Target, a BON domain-containing protein from Sphingopyxis: MPRRSRWDPKTADHEIAKRILDTIAWTVSIPDDKMTVKVEQGWVTLTGKVDWHFQSQEAVRAASHVSGVMGVTNRIEVEQHPAPWDIKDRIISAFRRQANLDAGSVTVKTDGGTVTLVGTVKAWNERGIAERAAWSAPGVVRVEDHITVN

Starting binder, a nanobody (VHH): QVQLVESGGGSVQAGGSLRLSCVASGDTFSNYDYGWFRQAPGKEREGVAALSITFDVIYYADSVKGRFTVSLDNAKNTVYLQMNSLKPEDTALYYCAAIPGDRFGKLYQEGYDYWGQGTQVTVSA

Predicted complex (target, then binder):
């Protein structure tokens, strides 16, 4: 957009805010009641809570493309879904609850919500059981399955 | 906090090219969003290009789109403006500007807190 030589008063700000909310609803999976948009003379402030950092980035990007927006201040909080400090122990416990999985055969590494599974199992179905058990733990966002079948 | 120093201005014939540089210092380069602005004699300062590292967004003024390219080199803490197919109407004092990365001012000077001293670009017919 070229630089505006003139802009509308408060009524234009209200229309900009509506467009931003519509655009965010279309392009970012954020519940409407979790996001507040304030527009003052074309300057947008986004406030709310999202689960993931990329949602915050996409909300700002979407808002910045709306006609009449002069700039965006990002006040969106990204909820820390801290991987529980005990996420590794929770995954190991989930393995132990699986009757058809030798929990000692799989090593669990965690880095935040990313889980890496390493080890050797005796049957192909055990690999699937381990992967599903890891996904079941609260705070897991990615599973890297490096299990081999012997 | 962040200090900005522009360079690379000069005189060039219409159709020519120049590359402007803006070196940022005094704070972490990647914690800021950057913009290029220009002011021709007797005119208001206007946005030329803006780049947000944080939001991965780039804007160009319509008058320069396709001719100018903004880029950066994080290792050198430098923002560039490559200006091709220059026209006499591109003659202006060119400024680098910055704003903390939780804000993005697009092409509007009111959104930027930190400014360089500017570098002169003169394009003769």
């Amino acid at each position: 957009m070229p630089r505006r030589s003139r802009w509308d008063p408060k009524t234009a700000d209200h229309e900009i805010a509506k467009r931003i909310l519509d655009t965010i609803a279309w392009t970012v999976s954020i519940p409407d009641d979790k996001m507040t948009v304030k527009v003052e003379q074309g300057w947008v402030t986004l406030t709310g809570k999202v689960d993931w950092h990329f949602q915050s980035q996409e909300a700002v990007r979407a808002a910045s493309h709306v006609s009449g927006v002069m700039g965006v201040t990002n006040r969106i909080e990204v909820e820390q879904h801290p991987a529980p400090w005990d996420i590794k122990d929770r995954i190991i416990s989930a393995f132990r609850r699986q009757a058809n999985l030798d929990a000692g055969s799989v090593t669990v590494k965690t880095d935040g919500g990313t889980v890496t599974l390493v080890g050797t199992v005796k049957a192909w179905n055990e690999r699937g059981i381990a992967e599903r058990a890891a996904w079941s733990a609260p705070g897991v966002v990615r599973v890297e399955d490096h299990i081999t079948v012997n | 906090q962040v200090q900005l120093v522009e360079s690379g201005g000069g005189s060039v014939q219409a159709g020519g090219s120049l590359r402007l540089s803006c070196v940022a210092s005094g704070d972490t380069f990647s914690n800021y969003d950057y913009g290029w602005f220009r002011q021709a004699p007797g005119k208001e300062r206007e946005g030329v290009a803006a780049l947000s590292i944080t939001f991965d967004v780039i804007y160009y003024a319509d008058s320069v789109k396709g001719r100018f390219t903004v880029s950066l080199d994080n290792a050198k803490n430098t923002v560039y403006l490559q200006m091709n197919s220059l026209k006499p109407e591109d003659t202006a004092l060119y400024y680098c500007a910055a704003i903390p990365g939780d804000r993005f001012g697009k092409l509007y000077q009111e959104g930027y807190d930190y400014w360089g001293q500017g570098t002169q670009v003169t394009v003769s017919a």

The starting site spanned a target helix (Gln57 to His65), a loop (Val69, Met70) and the strand that follows (Val72 to Arg75). The binder's CDR2 lay on the helix, while CDR3 mainly met the loop and strand. Numbering is sequential along each chain, not by an antibody scheme. All structures and binding changes here were computed, not observed in experiments.

## Variant 1: D102N+F104W

Binder Asp102 and Phe104 paired their backbones with target Asn74 and Val72, and Asp102 formed a salt bridge with target Arg75. In this variant, predicted binding was weaker than in the incumbent, the best design so far. No reliable pose emerged. Side chains need not alter backbone pairing, but the larger indole may have fitted poorly beside the strand.

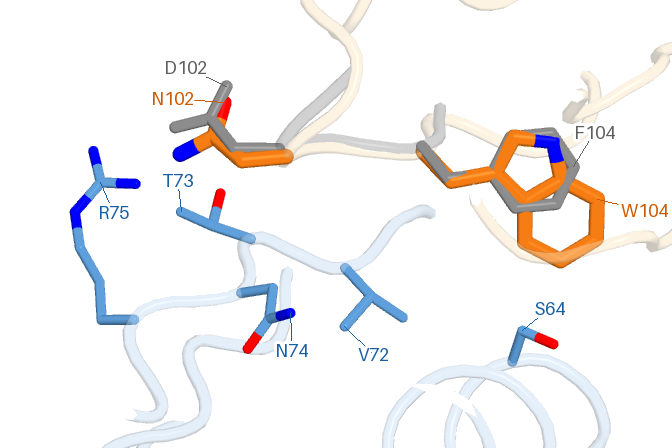
D102N+F104W overlaid on the earlier pose near target Ser64 and Val72 to Arg75, with old side chains gray, new ones orange and target residues blue. The close-ups each come from a single predicted structure, whose polar contacts are dashed; the text goes by what most predictions agree on, which may be fewer bonds.

## Variant 2: Y108R+Q109L

Binder Tyr108 rested on target Met70, while Gln109 had no lasting contact. Predicted binding moved downward, and the model could not place the binder with confidence. A charged arginine was plausibly a poorer partner for methionine than an aromatic ring, though Q109L may have contributed.

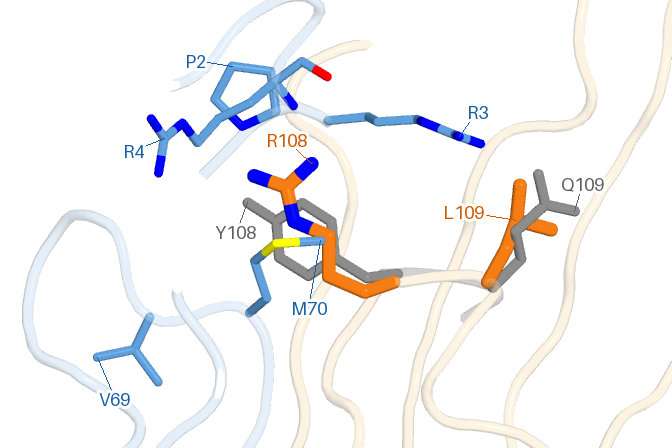
Y108R+Q109L overlaid on the earlier pose, with target Pro2 to Arg4, Val69 and Met70.

## Variant 3: D102V+G105V

Binder Asp102 held target Asn74 and Arg75, and Gly105 grazed target Trp43, Met70 and Gly71. With these substitutions, the modelled interaction was undermined. The pose was uncertain. Glycine permits close approach and unusual backbone angles, so a branched valine may have distorted CDR3, although the effect of losing Asp102 could not be separated.

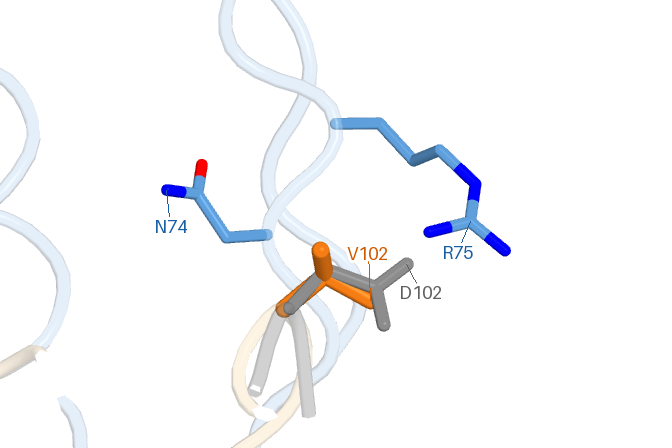
D102V overlaid on the earlier pose beside target Asn74 and Arg75.

## Variant 4: F55L+G105V

Binder Phe55 lay against target Val60 and hydrogen-bonded through its backbone to target Arg61, while Gly105 sat close to the target strand. The pair was expected to leave the binder holding less tightly, and no dependable pose was found. G105V had now appeared in two setbacks, but leucine's smaller surface at position 55 could also have mattered.

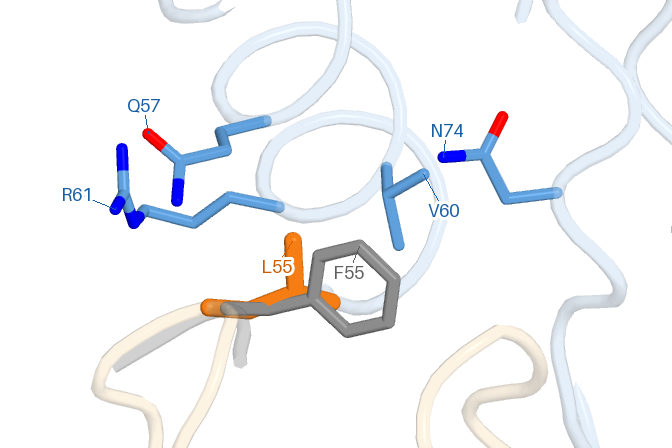
F55L overlaid on the earlier pose among target Gln57, Val60, Arg61 and Asn74.

## Variant 5: Q109G+E110G

Binder Gln109 made no regular contact, and Glu110 only brushed target Met70. The modelled bond with the target was stronger than in the incumbent, and both substitutions were carried forward. Neither glycine held the target, but binder Tyr108 gained packing on target Trp43, while Asp102 lost its salt bridge to target Arg75. A more flexible CDR3 may have let the tyrosine settle, and the bridge seemed dispensable.

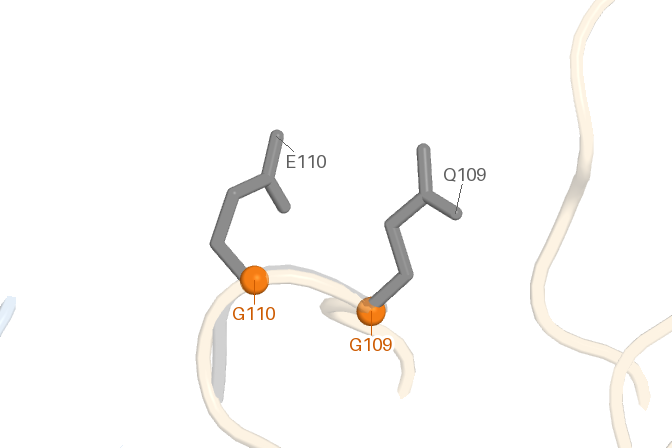
Q109G+E110G with the old binder overlaid on the new pose, and no target residue near enough to draw.

## Variant 6: D56W+G111F

Binder Asp56 lightly touched target Arg61, and Gly111 did the same at target Trp43. The direction of predicted binding was sharply downward, with no convincing placement. Either large ring might have demanded more room than the interface offered, or phenylalanine might have restricted the CDR3 backbone.

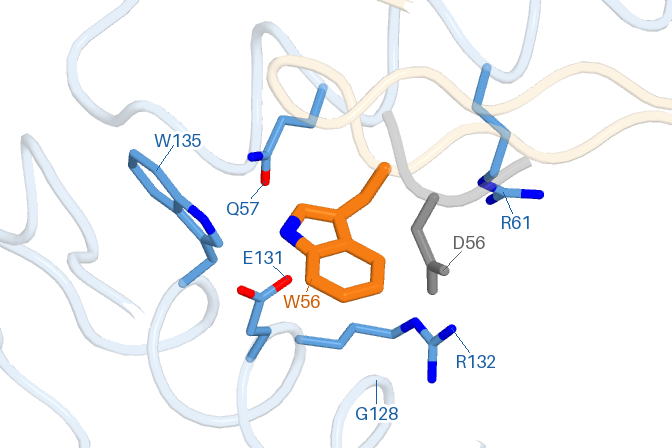
D56W with target Gln57, Arg61, Gly128, Glu131, Arg132 and Trp135.

## Variant 7: V57D+Y59N

Binder Val57 leaned on target Arg61, while Tyr59 both packed against and hydrogen-bonded to target Ser64 and His65. These substitutions undermined the computed interaction and left the pose unresolved. Asparagine can form hydrogen bonds but lacks tyrosine's reach and flat ring, a possible cause that left the effect of Asp57 open.

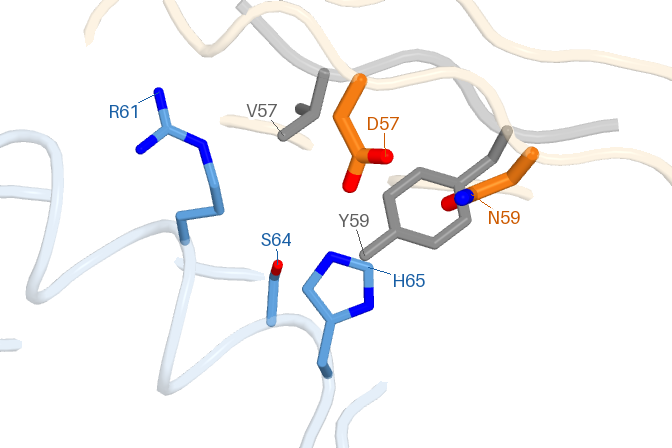
V57D+Y59N beside target Arg61, Ser64 and His65.

## Variant 8: I58T+Y108F

Binder Ile58 had no persistent target contact, and Tyr108 lay on target Trp43 and Met70. The variant was predicted to bind less tightly. Phe108 kept both contacts, Thr58 made none, and the binder's Asp102 regained its salt bridge to target Arg75. The contacts did not explain the decline, though threonine may have supported CDR2 less well than isoleucine.

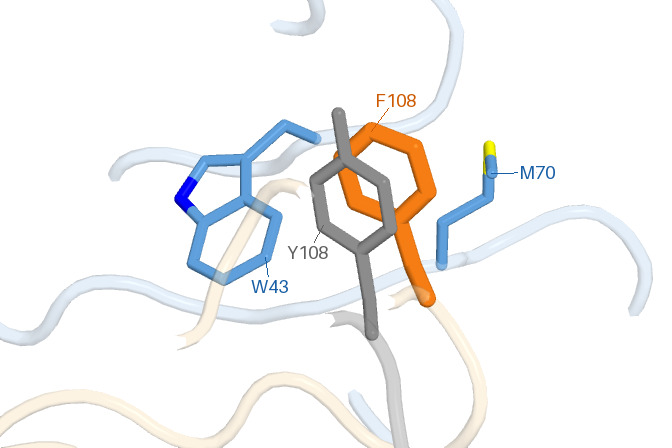
Y108F against target Trp43 and Met70.

## Variant 9: I58L+Y59H

Binder Ile58 stayed off the target, next to Tyr59 with its network at target Ser64 and His65. Predicted binding was about as strong as in the incumbent, which was retained. His59 hydrogen-bonded to Ser64 and packed on His65, Leu58 grazed His65, and binder Phe104 gained contact with Ser64. A smaller polar ring apparently did much of tyrosine's job, perhaps helped by the added contacts.

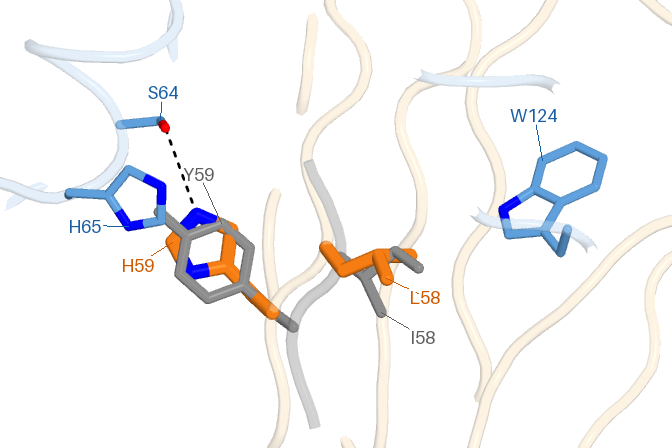
I58L+Y59H with target Ser64, His65 and Trp124.

## Variant 10: I53D+F55T

Binder Ile53 skimmed target Arg127, and Phe55 covered target Val60. Modelled binding went steeply downward, and no trustworthy pose remained. Both substitutions replaced hydrophobic side chains with smaller polar ones. Threonine probably covered Val60 poorly, and any attraction between aspartate and Arg127 evidently did not compensate.

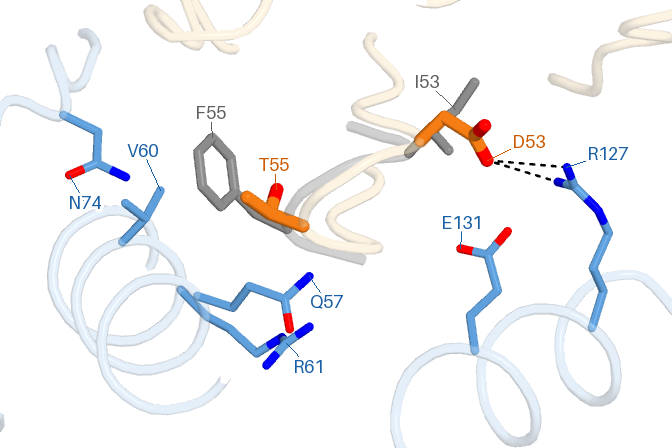
I53D+F55T with target Gln57, Val60, Arg61, Asn74, Arg127 and Glu131.

## Variant 11: R103S+Y108L

Binder Arg103 lay along target Thr73, and Tyr108 against target Trp43 and Met70. Together these substitutions severely undermined the predicted interaction, leaving the binder's position in doubt. Serine lacks arginine's long aliphatic stem and leucine lacks a flat ring, so CDR3 may have lost packing at both points.

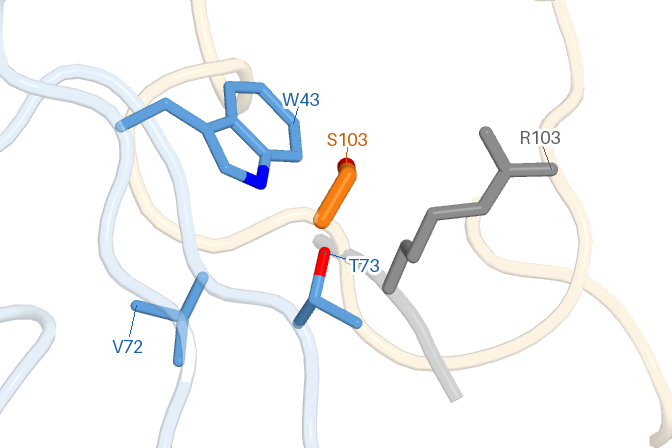
R103S overlaid on the earlier pose near target Trp43, Val72 and Thr73.

## Variant 12: I99G+D113A

Binder Ile99 made slight contact with target Trp43, and Asp113 made no consistent contact. The variant was expected to grip the target less tightly, and the model settled on no clear pose. Both residues lay near the base of CDR3, so the cost may have come from loosening the loop's support.

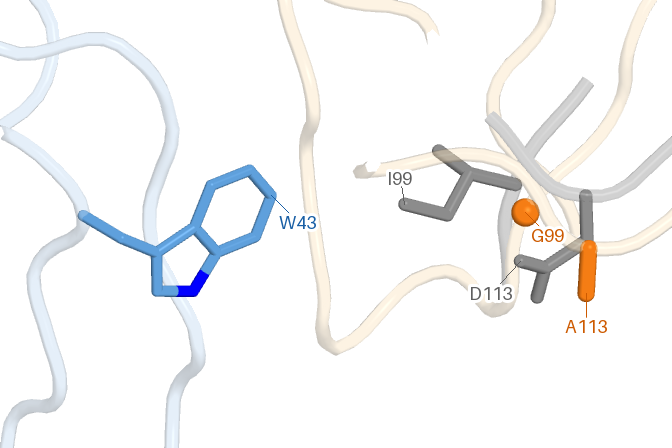
I99G+D113A with target Trp43.

## Variant 13: D56L+V57D

Binder Asp56 just reached target Arg61, against which Val57 packed. Computed binding was stronger than in the incumbent, and both substitutions were kept.

Leu56 packed against target Glu131, Arg132 and Trp135 and made a backbone hydrogen bond to Arg132. Asp57 preserved the Arg61 packing and added hydrogen bonds to target Ser64 and His65, while binder framework Ser71 met target Trp124. The interface thus extended onto a second helical surface. Leucine probably suited the indole and the aliphatic stems there, while aspartate suited the polar residues of the first helix, but neither was tested alone.

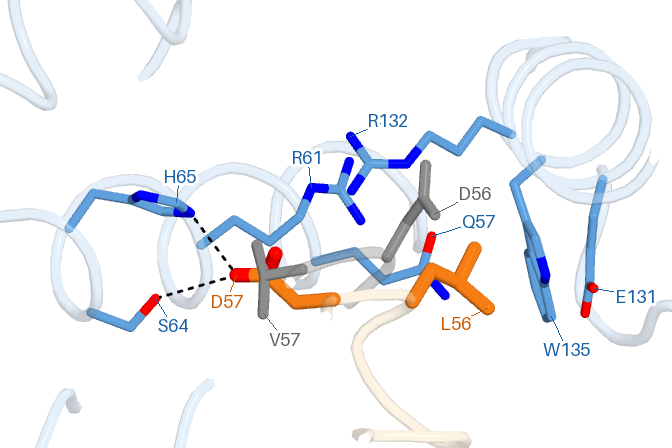
D56L+V57D among target Gln57, Arg61, Ser64, His65, Glu131, Arg132 and Trp135.

## Variant 14: I58T+Y108F

The pair from variant 8 was applied to the new incumbent, where binder Ile58 grazed target Trp124 and Tyr108 still rested on target Trp43 and Met70. Predicted binding headed strongly downward, without a credible pose. Position 58 now bordered the enlarged interface, which may have made a polar replacement costlier, but the two substitutions remained unseparated.

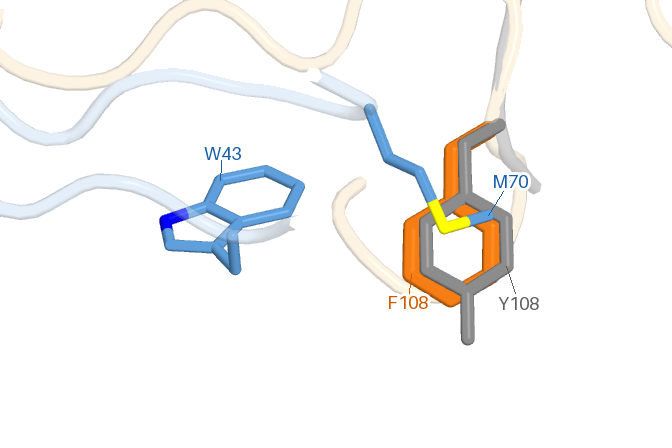
Y108F beside target Trp43 and Met70.

## Variant 15: D33N+Y108F

Binder Asp33, in CDR1, had no stable target contact, while Tyr108 packed against target Trp43 and Met70. With these substitutions, the modelled interaction was reinforced, and the variant became the incumbent. Asn33 stayed clear of the target and Phe108 kept the same partners, so the contacts did not account for the gain. The tyrosine hydroxyl appeared unnecessary, and suspicion for variants 8 and 14 shifted toward I58T.

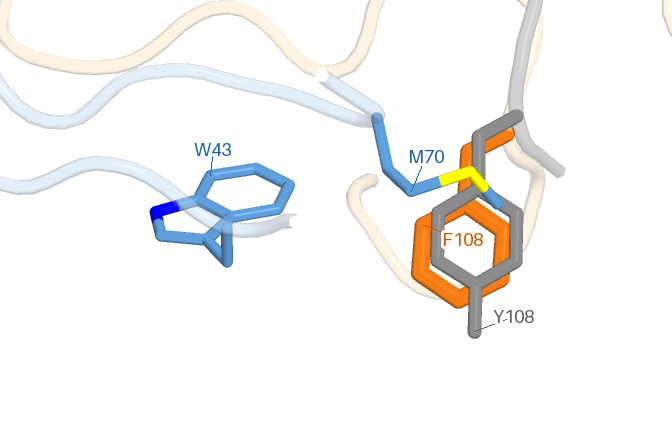
Y108F with target Trp43 and Met70.

## Variant 16: D102H+G105W

Binder Asp102 paired its backbone with target Asn74, and Gly105 lay just within reach of target Trp43, Met70 and Gly71. The variant was predicted to bind far less tightly. His102 kept the backbone pairing and Trp105 packed on Trp43, so an added contact was no guarantee of improvement. As with valine, a side chain at position 105 may have strained the loop, though histidine could have shared the blame.

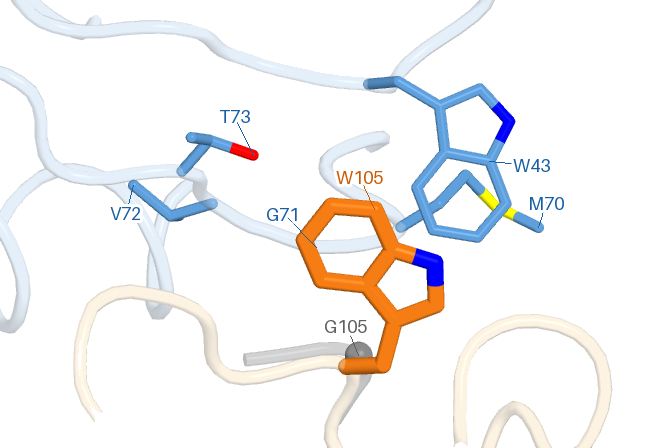
G105W near target Trp43 and Met70 to Thr73.

## Variant 17: D57Q+F108R

Binder Asp57 packed on target Arg61 and His65 and hydrogen-bonded to His65, while Phe108 covered target Trp43 and Met70. The predicted bond with the target was much weaker than in the incumbent.

Gln57 made only a hydrogen bond to target Ser64, and Arg108 kept Met70 but lost Trp43. Binder Phe55 gained contact with target Val72 but lost its backbone bond to Arg61. Binder Leu56 lost both its packing on target Glu131 and its backbone bond to Arg132. The longer, neutral glutamine may have displaced CDR2, while arginine again seemed a poor substitute for a ring.

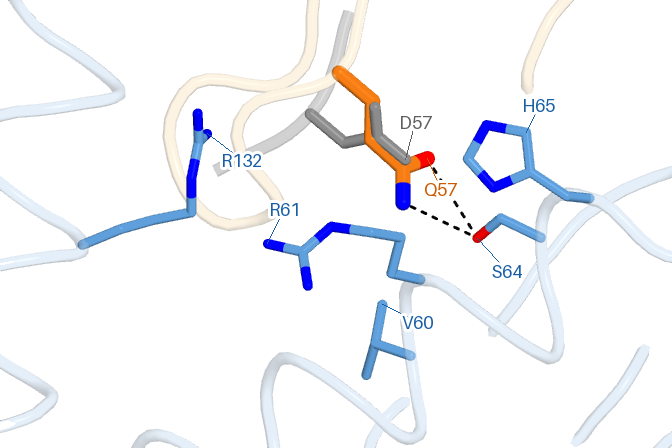
D57Q among target Val60, Arg61, Ser64, His65 and Arg132.

## The resulting design

The best design was variant 15, carrying D33N+D56L+V57D+Y108F+Q109G+E110G: QVQLVESGGGSVQAGGSLRLSCVASGDTFSNYNYGWFRQAPGKEREGVAALSITFLDIYYADSVKGRFTVSLDNAKNTVYLQMNSLKPEDTALYYCAAIPGDRFGKLFGGGYDYWGQGTQVTVSA

It was predicted to bind far better than the starting design, with moderate confidence in the modelled interface.

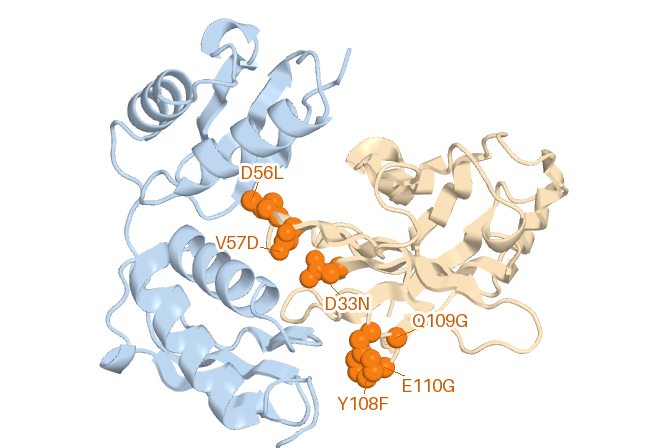
The final complex, with the target pale blue, the binder pale orange and the side chains changed from the start as orange spheres.

## What the target wanted

Because substitutions came in pairs, preferences at single positions remained inferences. On the helical face, the predictions favored hydrophobic and polar residues side by side in CDR2. Binder Phe55 covered target Val60 and Asn74, and the medium-sized Leu56 lay against target Glu131, Arg132 and Trp135. The short, acidic Asp57 met target Arg61 and His65, and a hydrogen-bonding ring at 59, tyrosine or possibly histidine, met target Ser64 and His65. The backbones of binder residues 54, 55 and 56 bonded to target Gln57, Arg61 and Arg132.

Along the strand, the predictions favored keeping the backbone pairing of binder Asp102 and Phe104 with target Asn74 and Val72. Binder Arg103 laid a long side chain on target Trp43 and Thr73, and Lys106 bonded to the backbone of target Ser64 and Val69. An aromatic ring at 108 suited target Trp43 and Met70, with glycines at 109 and 110 beside it. The salt bridge to target Arg75 was not required.

The predictions argued against adding side chains at binder Gly105 or Gly111, smaller side chains at 55, 99 or 103, tryptophan at 56 or 104, polar residues at 53 or 58, glutamine at 57, asparagine at 59, and arginine or leucine at 108.